# Mutations in a minibinder against a Hermetia illucens chitin-binding protein

A tyrosine set in a helix is the landmark of the site examined here, on the chitin-binding type-2 domain-containing protein of Hermetia illucens. The binder is a helical miniprotein of 94 residues. All structures and effects on binding described below come from computation rather than experiment.

Target sequence: MAGSKGLLAFAFTLLLSNGIKAYKFEEPKCETAEEHYIMYPASDPRSFYVCLPDGNPRLVECDAGHVFVNDEQVYGCAPFSLWPCNKNVVPIDCSGADRDTLVRAQDPHNYWICAAPNGTPTELPCPDGKGFVKNSTHMGCISWDGWSC

Starting binder sequence: KRERLKRLKKRLKVPEKKKKRVLRRYRKAKSMSSPQSIILEAAAENVALAIAAIIELYLKGELKEEKLYAFLALLYKRFKKDPAFQELKKAIEE

Predicted complex (target, then binder):
């Protein structure tokens, strides 16, 4: 019997796929009145978009040492210390656990490295257009489009 | 747009001493803290005060145009119905 039930399996598969793609809202369309005068995150967390009534998004860079935050307590450019993505970022320990690895800096574009075992820590930038990631599957600089905290 | 903002600044009639304090704190915050929090604190006291400070920064070249729009969006969230905000919005848009 050709399956009248194939539709349910197809729909279930599509729902699982959509969750991954839904989190890329770097550039708003700015086409509706409800978007006007709203700040939207850009892929680089040190910037954000503002939707203007003329229908054009405007990319705005935060001041140095700031990232865009949109939560219940903070809305707009905030210092790195108030960014939830920095909750677990701690100073690199070159005399201990971090001497042989790279460590995420509070600036998402940067990372720390020990010049030598037990050496002086050095903060280095990723290449332009990239931020530093360290998780179970990645350690290194990655394009902002793939960056996550 | 500059001329409309100049006229709005004159119409706002905010206490000059308070405006100078906001500007002084804003300029200091750019080197040490969050300048947007200074503007929000001023707006919580008197929205016209925050607006007058923003306009002066823009007219003096201390605030780029895109930052002017960012402050508009920042104030919109909490103060969109305030008469001073509506005047700023009108001056920028028209």
């Amino acid at each position: 019997m050709a399956g009248s039930k194939g539709l349910l399996a197809f729909a279930f598969t599509l729902l699982l796929s959509n969750g991954i793609k839904a989190y890329k809202f770097e550039e708003p369309k700015c086409e509706t009145a409800e978007e006007h005068y709203i700040m939207y995150p850009a892929s680089d967390p040190r910037s954000f978009y503002v939707c203007l009534p003329d229908g054009n998004p405007r990319l705005v860079e935060c001041d140095a040492g700031h990232v865009f935050v949109n939560d219940e307590q903070v809305y707009g450019c905030a210092p790195f210390s108030l960014w939830p993505c920095n909750k677990n970022v701690v100073p690199i320990d070159c005399s201990g656990a971090d001497r042989d690895t790279l460590v995420r800096a509070q600036d998402p574009h940067n990372y720390w490295i020990c010049a030598a075992p037990n050496g002086t820590p050095t903060e280095l930038p990723c290449p332009d257009g990239k931020g530093f990631v360290k998780n179970s599957t990645h350690m290194g600089c990655i394009s902002w489009d793939g960056w996550s905290c | 747009k500059r001329e409309r903002l100049k006229r709005l600044k004159k119409r706002l009639k905010v206490p000059e001493k308070k405006k100078k304090r906001v500007l002084r704190r804003y300029r200091k915050a750019k080197s040490m803290s969050s300048p947007q929090s200074i503007i929000l604190e001023a707006a919580a006291e008197n929205v016209a005060l925050a607006i007058a400070a923003i306009i002066e920064l823009y007219l003096k070249g201390e605030l780029k145009e895109e930052k002017l729009y960012a402050f508009l969006a920042l104030l919109y969230k909490r103060f969109k119905k305030d008469p001073a905000f509506q005047e700023l919005k009108k001056a920028i848009e028209e």

Each variant mutates the working design, meaning the best binder so far. Initially this is the starting sequence, which cannot be placed reliably on the target.

(1) Lys67Arg/Ala73Arg/Leu74Glu/Lys77Ile is computed to be unfavorable. These mutations redistribute charge along binder helix 5, but the binding mode is uncertain before and after, and none can be singled out as the cause.

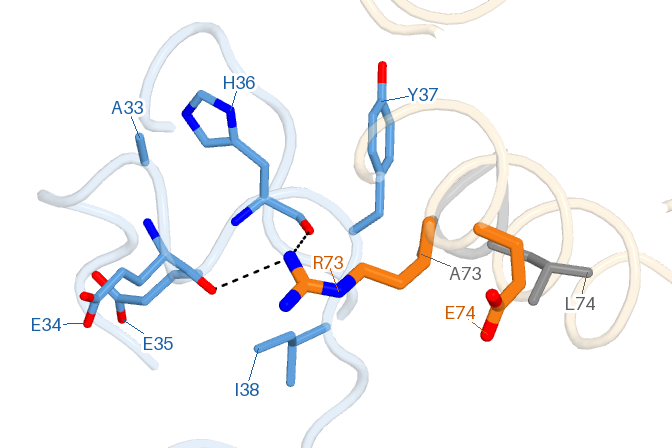
Ala73Arg and Leu74Glu beside target residues Ala33 to Ile38, with the old binder laid onto the new pose (old side chains gray, new ones orange, target residues blue). These views use one predicted model apiece and draw its polar contacts as dashes; the text goes by what most predictions agree on, which may be fewer bonds.

(2) Lys67Pro is predicted to be harmful. Proline lacks a backbone amide hydrogen and may disrupt helix 5, although there is no dependable model of the complex to confirm this.

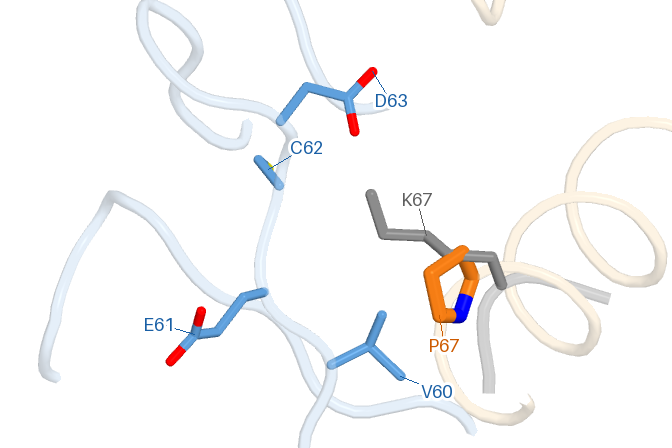
Lys67Pro with target Val60, Glu61, Cys62 and Asp63.

(3) With Tyr76Val, predicted affinity falls. A large aromatic side chain in helix 5 becomes a small, branched one less suited to helices. The docking remains too uncertain to identify a lost contact.

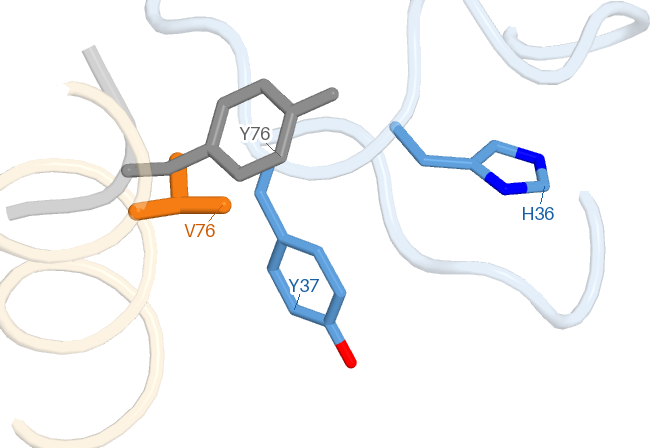
Tyr76Val with target His36 and Tyr37.

(4) Tyr69Met is computed to be unfavorable. A flexible thioether replaces a ring and hydroxyl on helix 5, with no trustworthy contacts to explain the result.

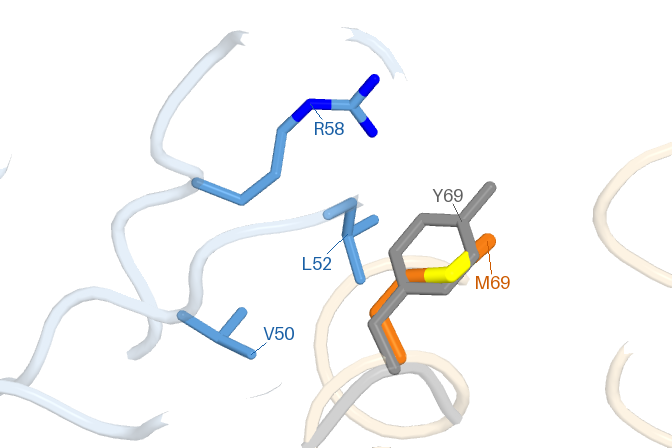
Tyr69Met with target Val50, Leu52 and Arg58.

(5) Glu93Gly lowers predicted affinity. Glycine may loosen the end of binder helix 6, an inference from chemistry alone, since the binder still has no settled position.

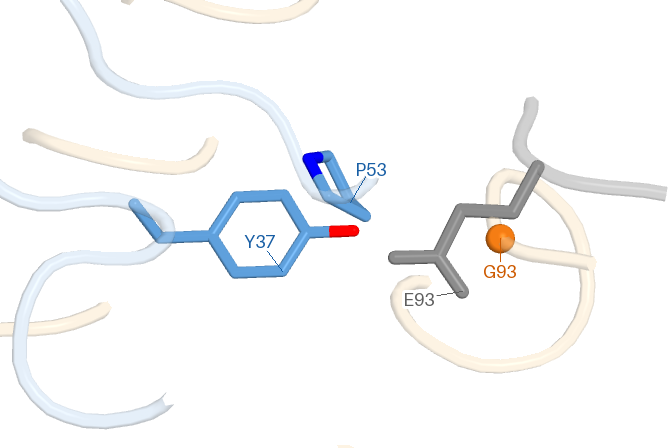
Glu93Gly with target Tyr37 and Pro53.

(6) Glu66Asp is predicted to be harmless, but brings no gain and is not kept. The side chain shortens while retaining its charge, and the placement stays unresolved.

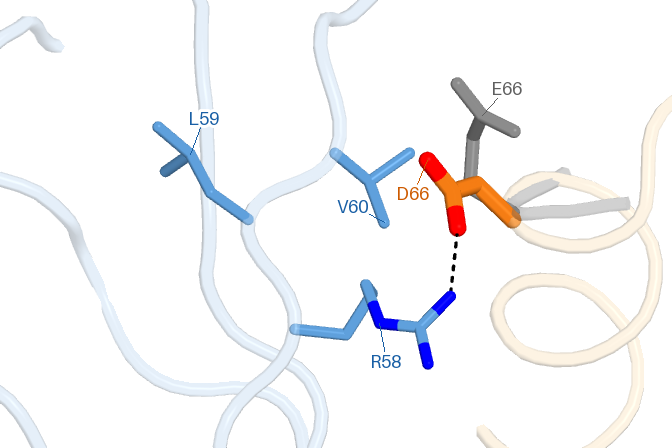
Glu66Asp with target Arg58, Leu59 and Val60.

(7) Predicted affinity falls with Leu74Val. Valine has less reach and a lower helix propensity than leucine. Either could matter, but no reliable interface is available to tell them apart.

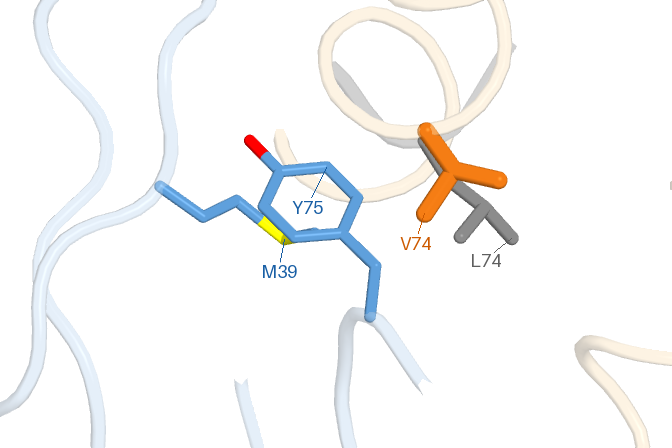
Leu74Val with target Met39 and Tyr75.

(8) Lys67Glu/Tyr69Arg/Leu72Ile/Glu93Trp is predicted to be harmful. Charge and shape change together in a complex that remains ill defined, so the loss cannot be traced to one mutation.

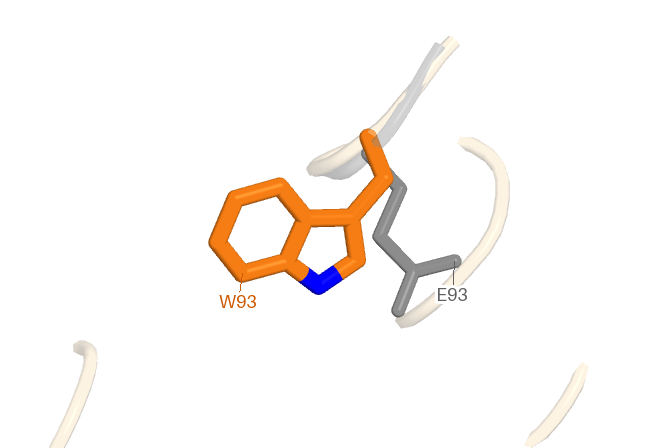
Glu93Trp, with the old binder laid onto the new pose.

(9) Leu72Lys is computed to be unfavorable. It puts a charge in place of a hydrophobic side chain on helix 5, possibly at a cost in packing, though the binding mode is again uncertain.

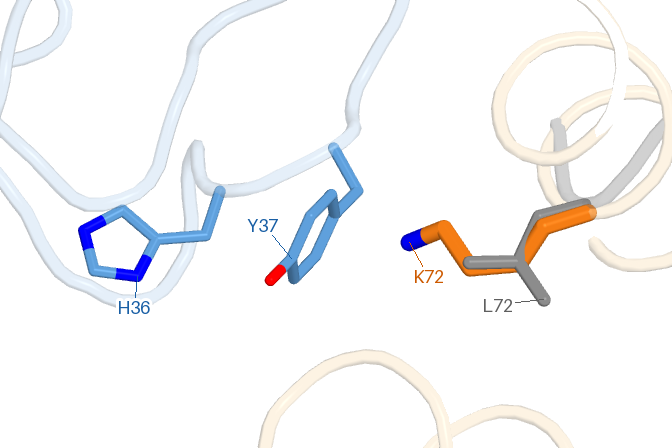
Leu72Lys with target His36 and Tyr37, the old binder laid onto the new pose.

(10) With Ser33Phe, predicted affinity rises sharply, and this variant becomes the working design. The binder now takes a well-defined position on the target. Yet its new phenylalanine, in helix 3, makes no consistent contact with the target, so direct packing does not explain the gain. An indirect effect on how the helices are presented is possible.

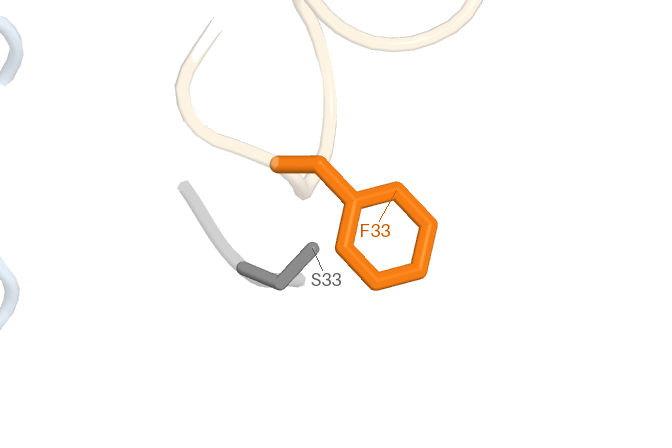
Close-up of Ser33Phe in the binder.

(11) Gln36Val/Tyr69Thr/Leu72Ile/Ala73Asp is predicted to be very harmful. In the working design, binder Gln36 lies against target Gly76 and Cys77 and hydrogen-bonds to the latter's backbone. Binder Tyr69 meets target Val50 and Pro53, while binder Leu72 and Ala73 rest on target Tyr37, with Ala73 also touching target Ile38. The variant loses its defined placement altogether. Valine cannot form the side-chain hydrogen bond, and aspartate brings charge to a largely nonpolar patch, but neither effect is isolated.

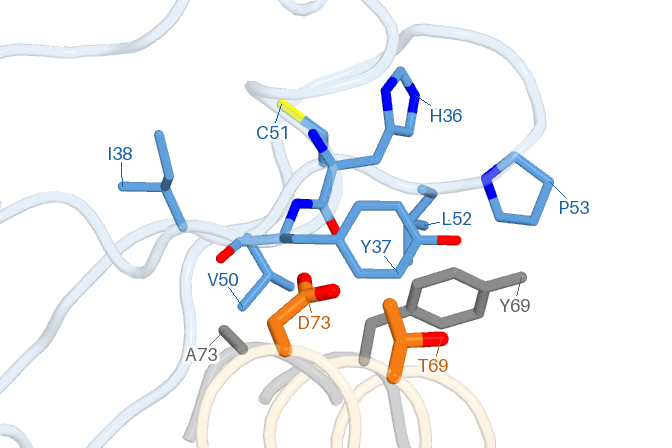
Tyr69Thr and Ala73Asp with target His36 to Ile38 and Val50 to Pro53, the variant laid onto the earlier design's pose.

(12) Ser31Thr is computed to be unfavorable. Neither side chain at this binder loop position engages the target consistently. Elsewhere, binder Tyr69 loses its contact with target Val50, which suggests an indirect cost.

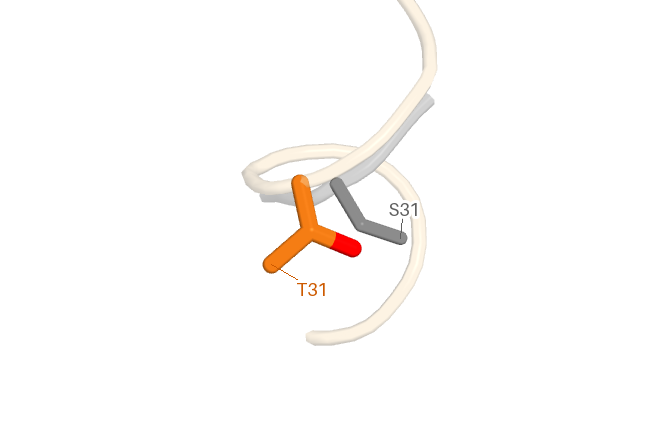
Close-up of Ser31Thr in the binder.

(13) Predicted affinity falls steeply with Lys67His. Binder Lys67 lies against target Val60, whereas the histidine variant can no longer be docked reliably. Lysine's long, flexible chain may fit this strand surface better than a short, rigid ring does.

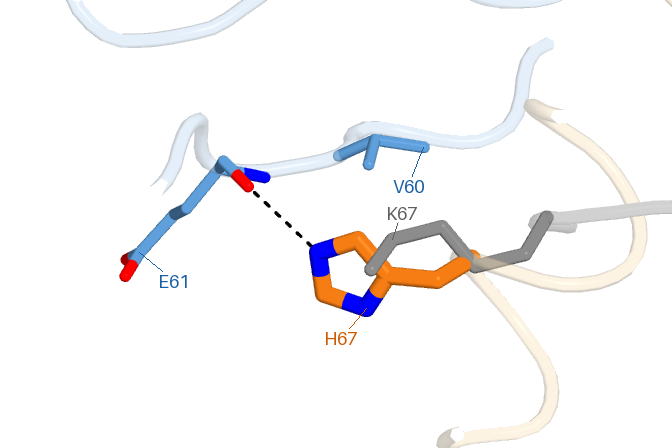
Lys67His with target Val60 and Glu61.

(14) Ala70Tyr is predicted to be harmful. Binder Ala70 touches target Phe48; tyrosine also reaches target Met39, Gly76 and Cys77 and hydrogen-bonds to the Cys77 backbone. Elsewhere, binder Lys67 trades target Val60 for a salt bridge to target Asp63, and binder Tyr69 and Tyr76 gain target Leu52 and Ile38, respectively. However, binder Glu66 loses its salt bridge to target Arg58, and binder Gln36 leaves target Gly76. The larger ring seems to gain its contacts by disturbing a better arrangement around it.

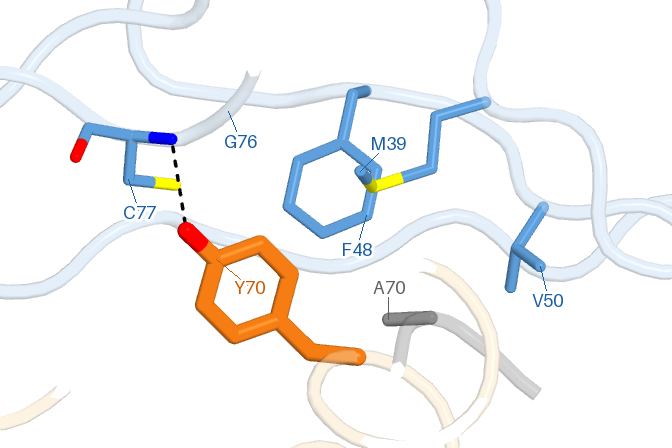
Ala70Tyr with target Met39, Phe48, Val50, Gly76 and Cys77.

(15) Ser31Thr/Ala44Glu/Arg78Tyr/Glu93Asp is computed to be favorable, and the whole set joins Ser33Phe in the working design. Binder Arg78 only grazes target Gln73, whereas its replacement packs against target Tyr75. Binder Asp93 retains the glutamate's hydrogen bond to target Tyr37 and adds packing there. Binder positions 31 and 44 make no lasting target contact before or after, and binder Lys77 loses a hydrogen bond to target Asn70. The added packing against tyrosines plausibly helps, but no single mutation can be credited, and Ser31Thr alone is unfavorable.

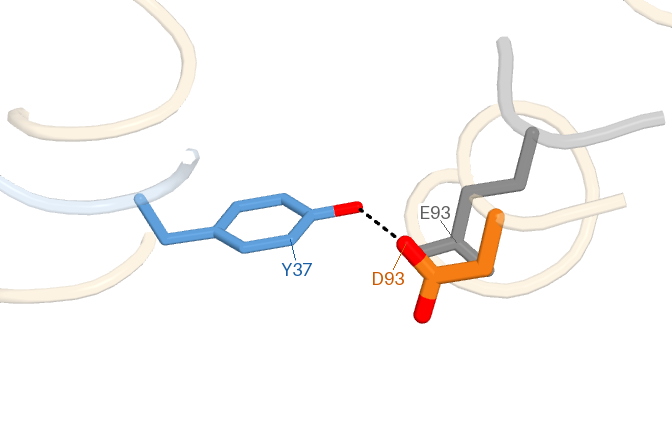
Glu93Asp with target Tyr37.

(16) Ala70Glu is computed to be strongly unfavorable. Glutamate still touches target Phe48, but the binder shifts: its Glu65 leaves target Pro53, and its Tyr69 exchanges target His36 and Val50 for Leu52. As with Ala70Tyr, binder Lys67 pairs with target Asp63 and binder Tyr76 reaches target Ile38. Both results suggest limited room at position 70, with charge beside the phenyl ring a likely further penalty.

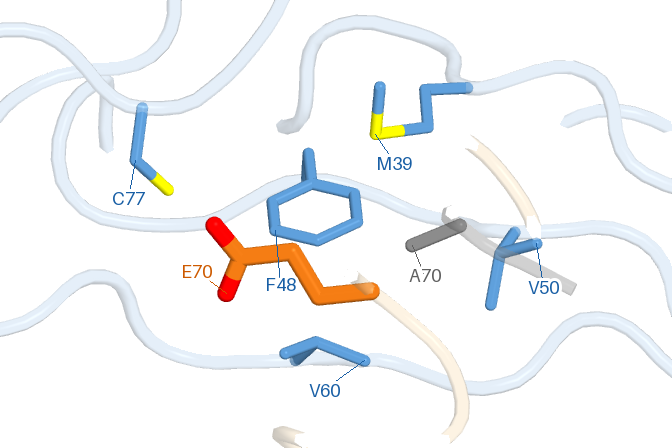
Ala70Glu with target Met39, Phe48, Val50, Val60 and Cys77.

(17) Tyr76Phe causes a large fall in predicted affinity. Binder Tyr76 hydrogen-bonds to target Glu34 and lies against both it and target Tyr37. Phenylalanine keeps Tyr37 but exchanges Glu34 for target Ile38. The binder also shifts, its Glu65, Glu66 and Tyr69 losing target Pro53, Val60 and His36, respectively, and new contacts with target Asp63 and Leu52 do not compensate. Since only a hydroxyl is removed, its hydrogen bond probably helps hold helix 5 in register.

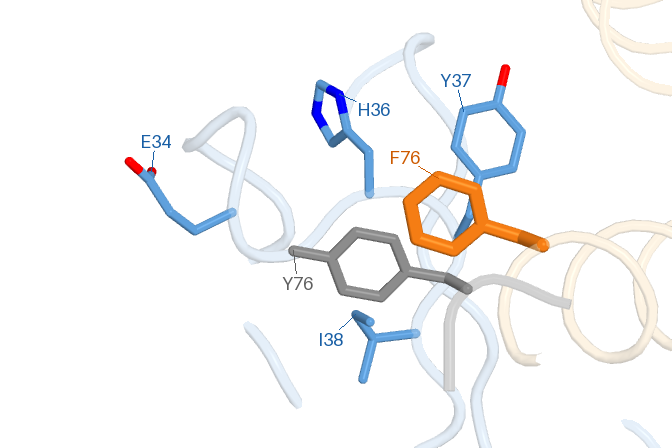
Tyr76Phe with target Glu34, His36, Tyr37 and Ile38.

(18) Pro35Gln is predicted to be very helpful and is carried forward. Binder Pro35 only brushes target Asp63, and glutamine has no persistent target contact. The gains appear nearby, where binder Thr31 now meets target Asp63 and His66, and binder Met32 meets target Phe48. Removing proline may let the start of helix 3 and the preceding loop settle against the target.

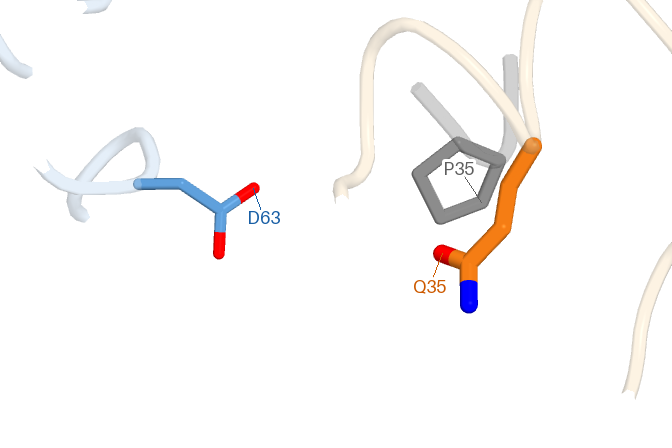
Pro35Gln with target Asp63.

The best design overall is variant 18, which carries Ser31Thr/Ser33Phe/Pro35Gln/Ala44Glu/Arg78Tyr/Glu93Asp. Its predicted binding is far better than that of the start, and its interface is modelled with confidence.

Final binder sequence: KRERLKRLKKRLKVPEKKKKRVLRRYRKAKTMFSQQSIILEAAEENVALAIAAIIELYLKGELKEEKLYAFLALLYKYFKKDPAFQELKKAIDE

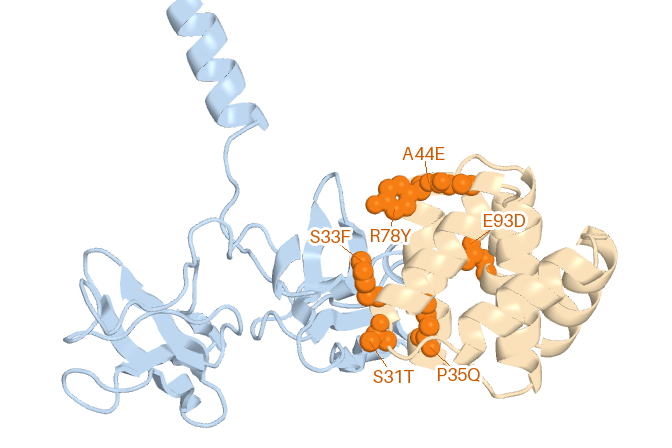
The final complex, with the target pale blue, the binder pale orange and side chains that differ from the start as orange spheres.

The predictions favor a binder that surrounds target Tyr37, here with nonpolar Leu72, Ala73, Phe85 and Ile92, together with Tyr76, Lys89 and a hydrogen-bonding Asp93. Along binder helix 5, they favor a tyrosine at 76 whose hydroxyl can reach target Glu34, a small alanine at 70 against target Met39 and Phe48, and lysine at 67 over the alternatives tried. The modelled interface also uses an aromatic ring at binder position 69 against target His36, Val50 and Pro53, and an acid at 66 paired with target Arg58. Binder Leu74, Lys77 and Tyr78 gather around target Tyr75, with Lys77 again hydrogen-bonded to target Asn70.

On binder helix 3, the predictions favor phenylalanine at 33 and glutamine over proline at 35, although neither has a consistent target contact when introduced. In the final model, binder Phe33 lies against target His66, Cys77, Ala78, Pro79 and Leu82, binder Met32 covers target Phe48, and binder Gln36 hydrogen-bonds to the target Cys77 backbone. The changes to avoid are bulk or charge at binder position 70, loss of the hydroxyl at 76, and histidine or proline at 67. Added contacts that displace the existing ones along helix 5 are not computed to pay off.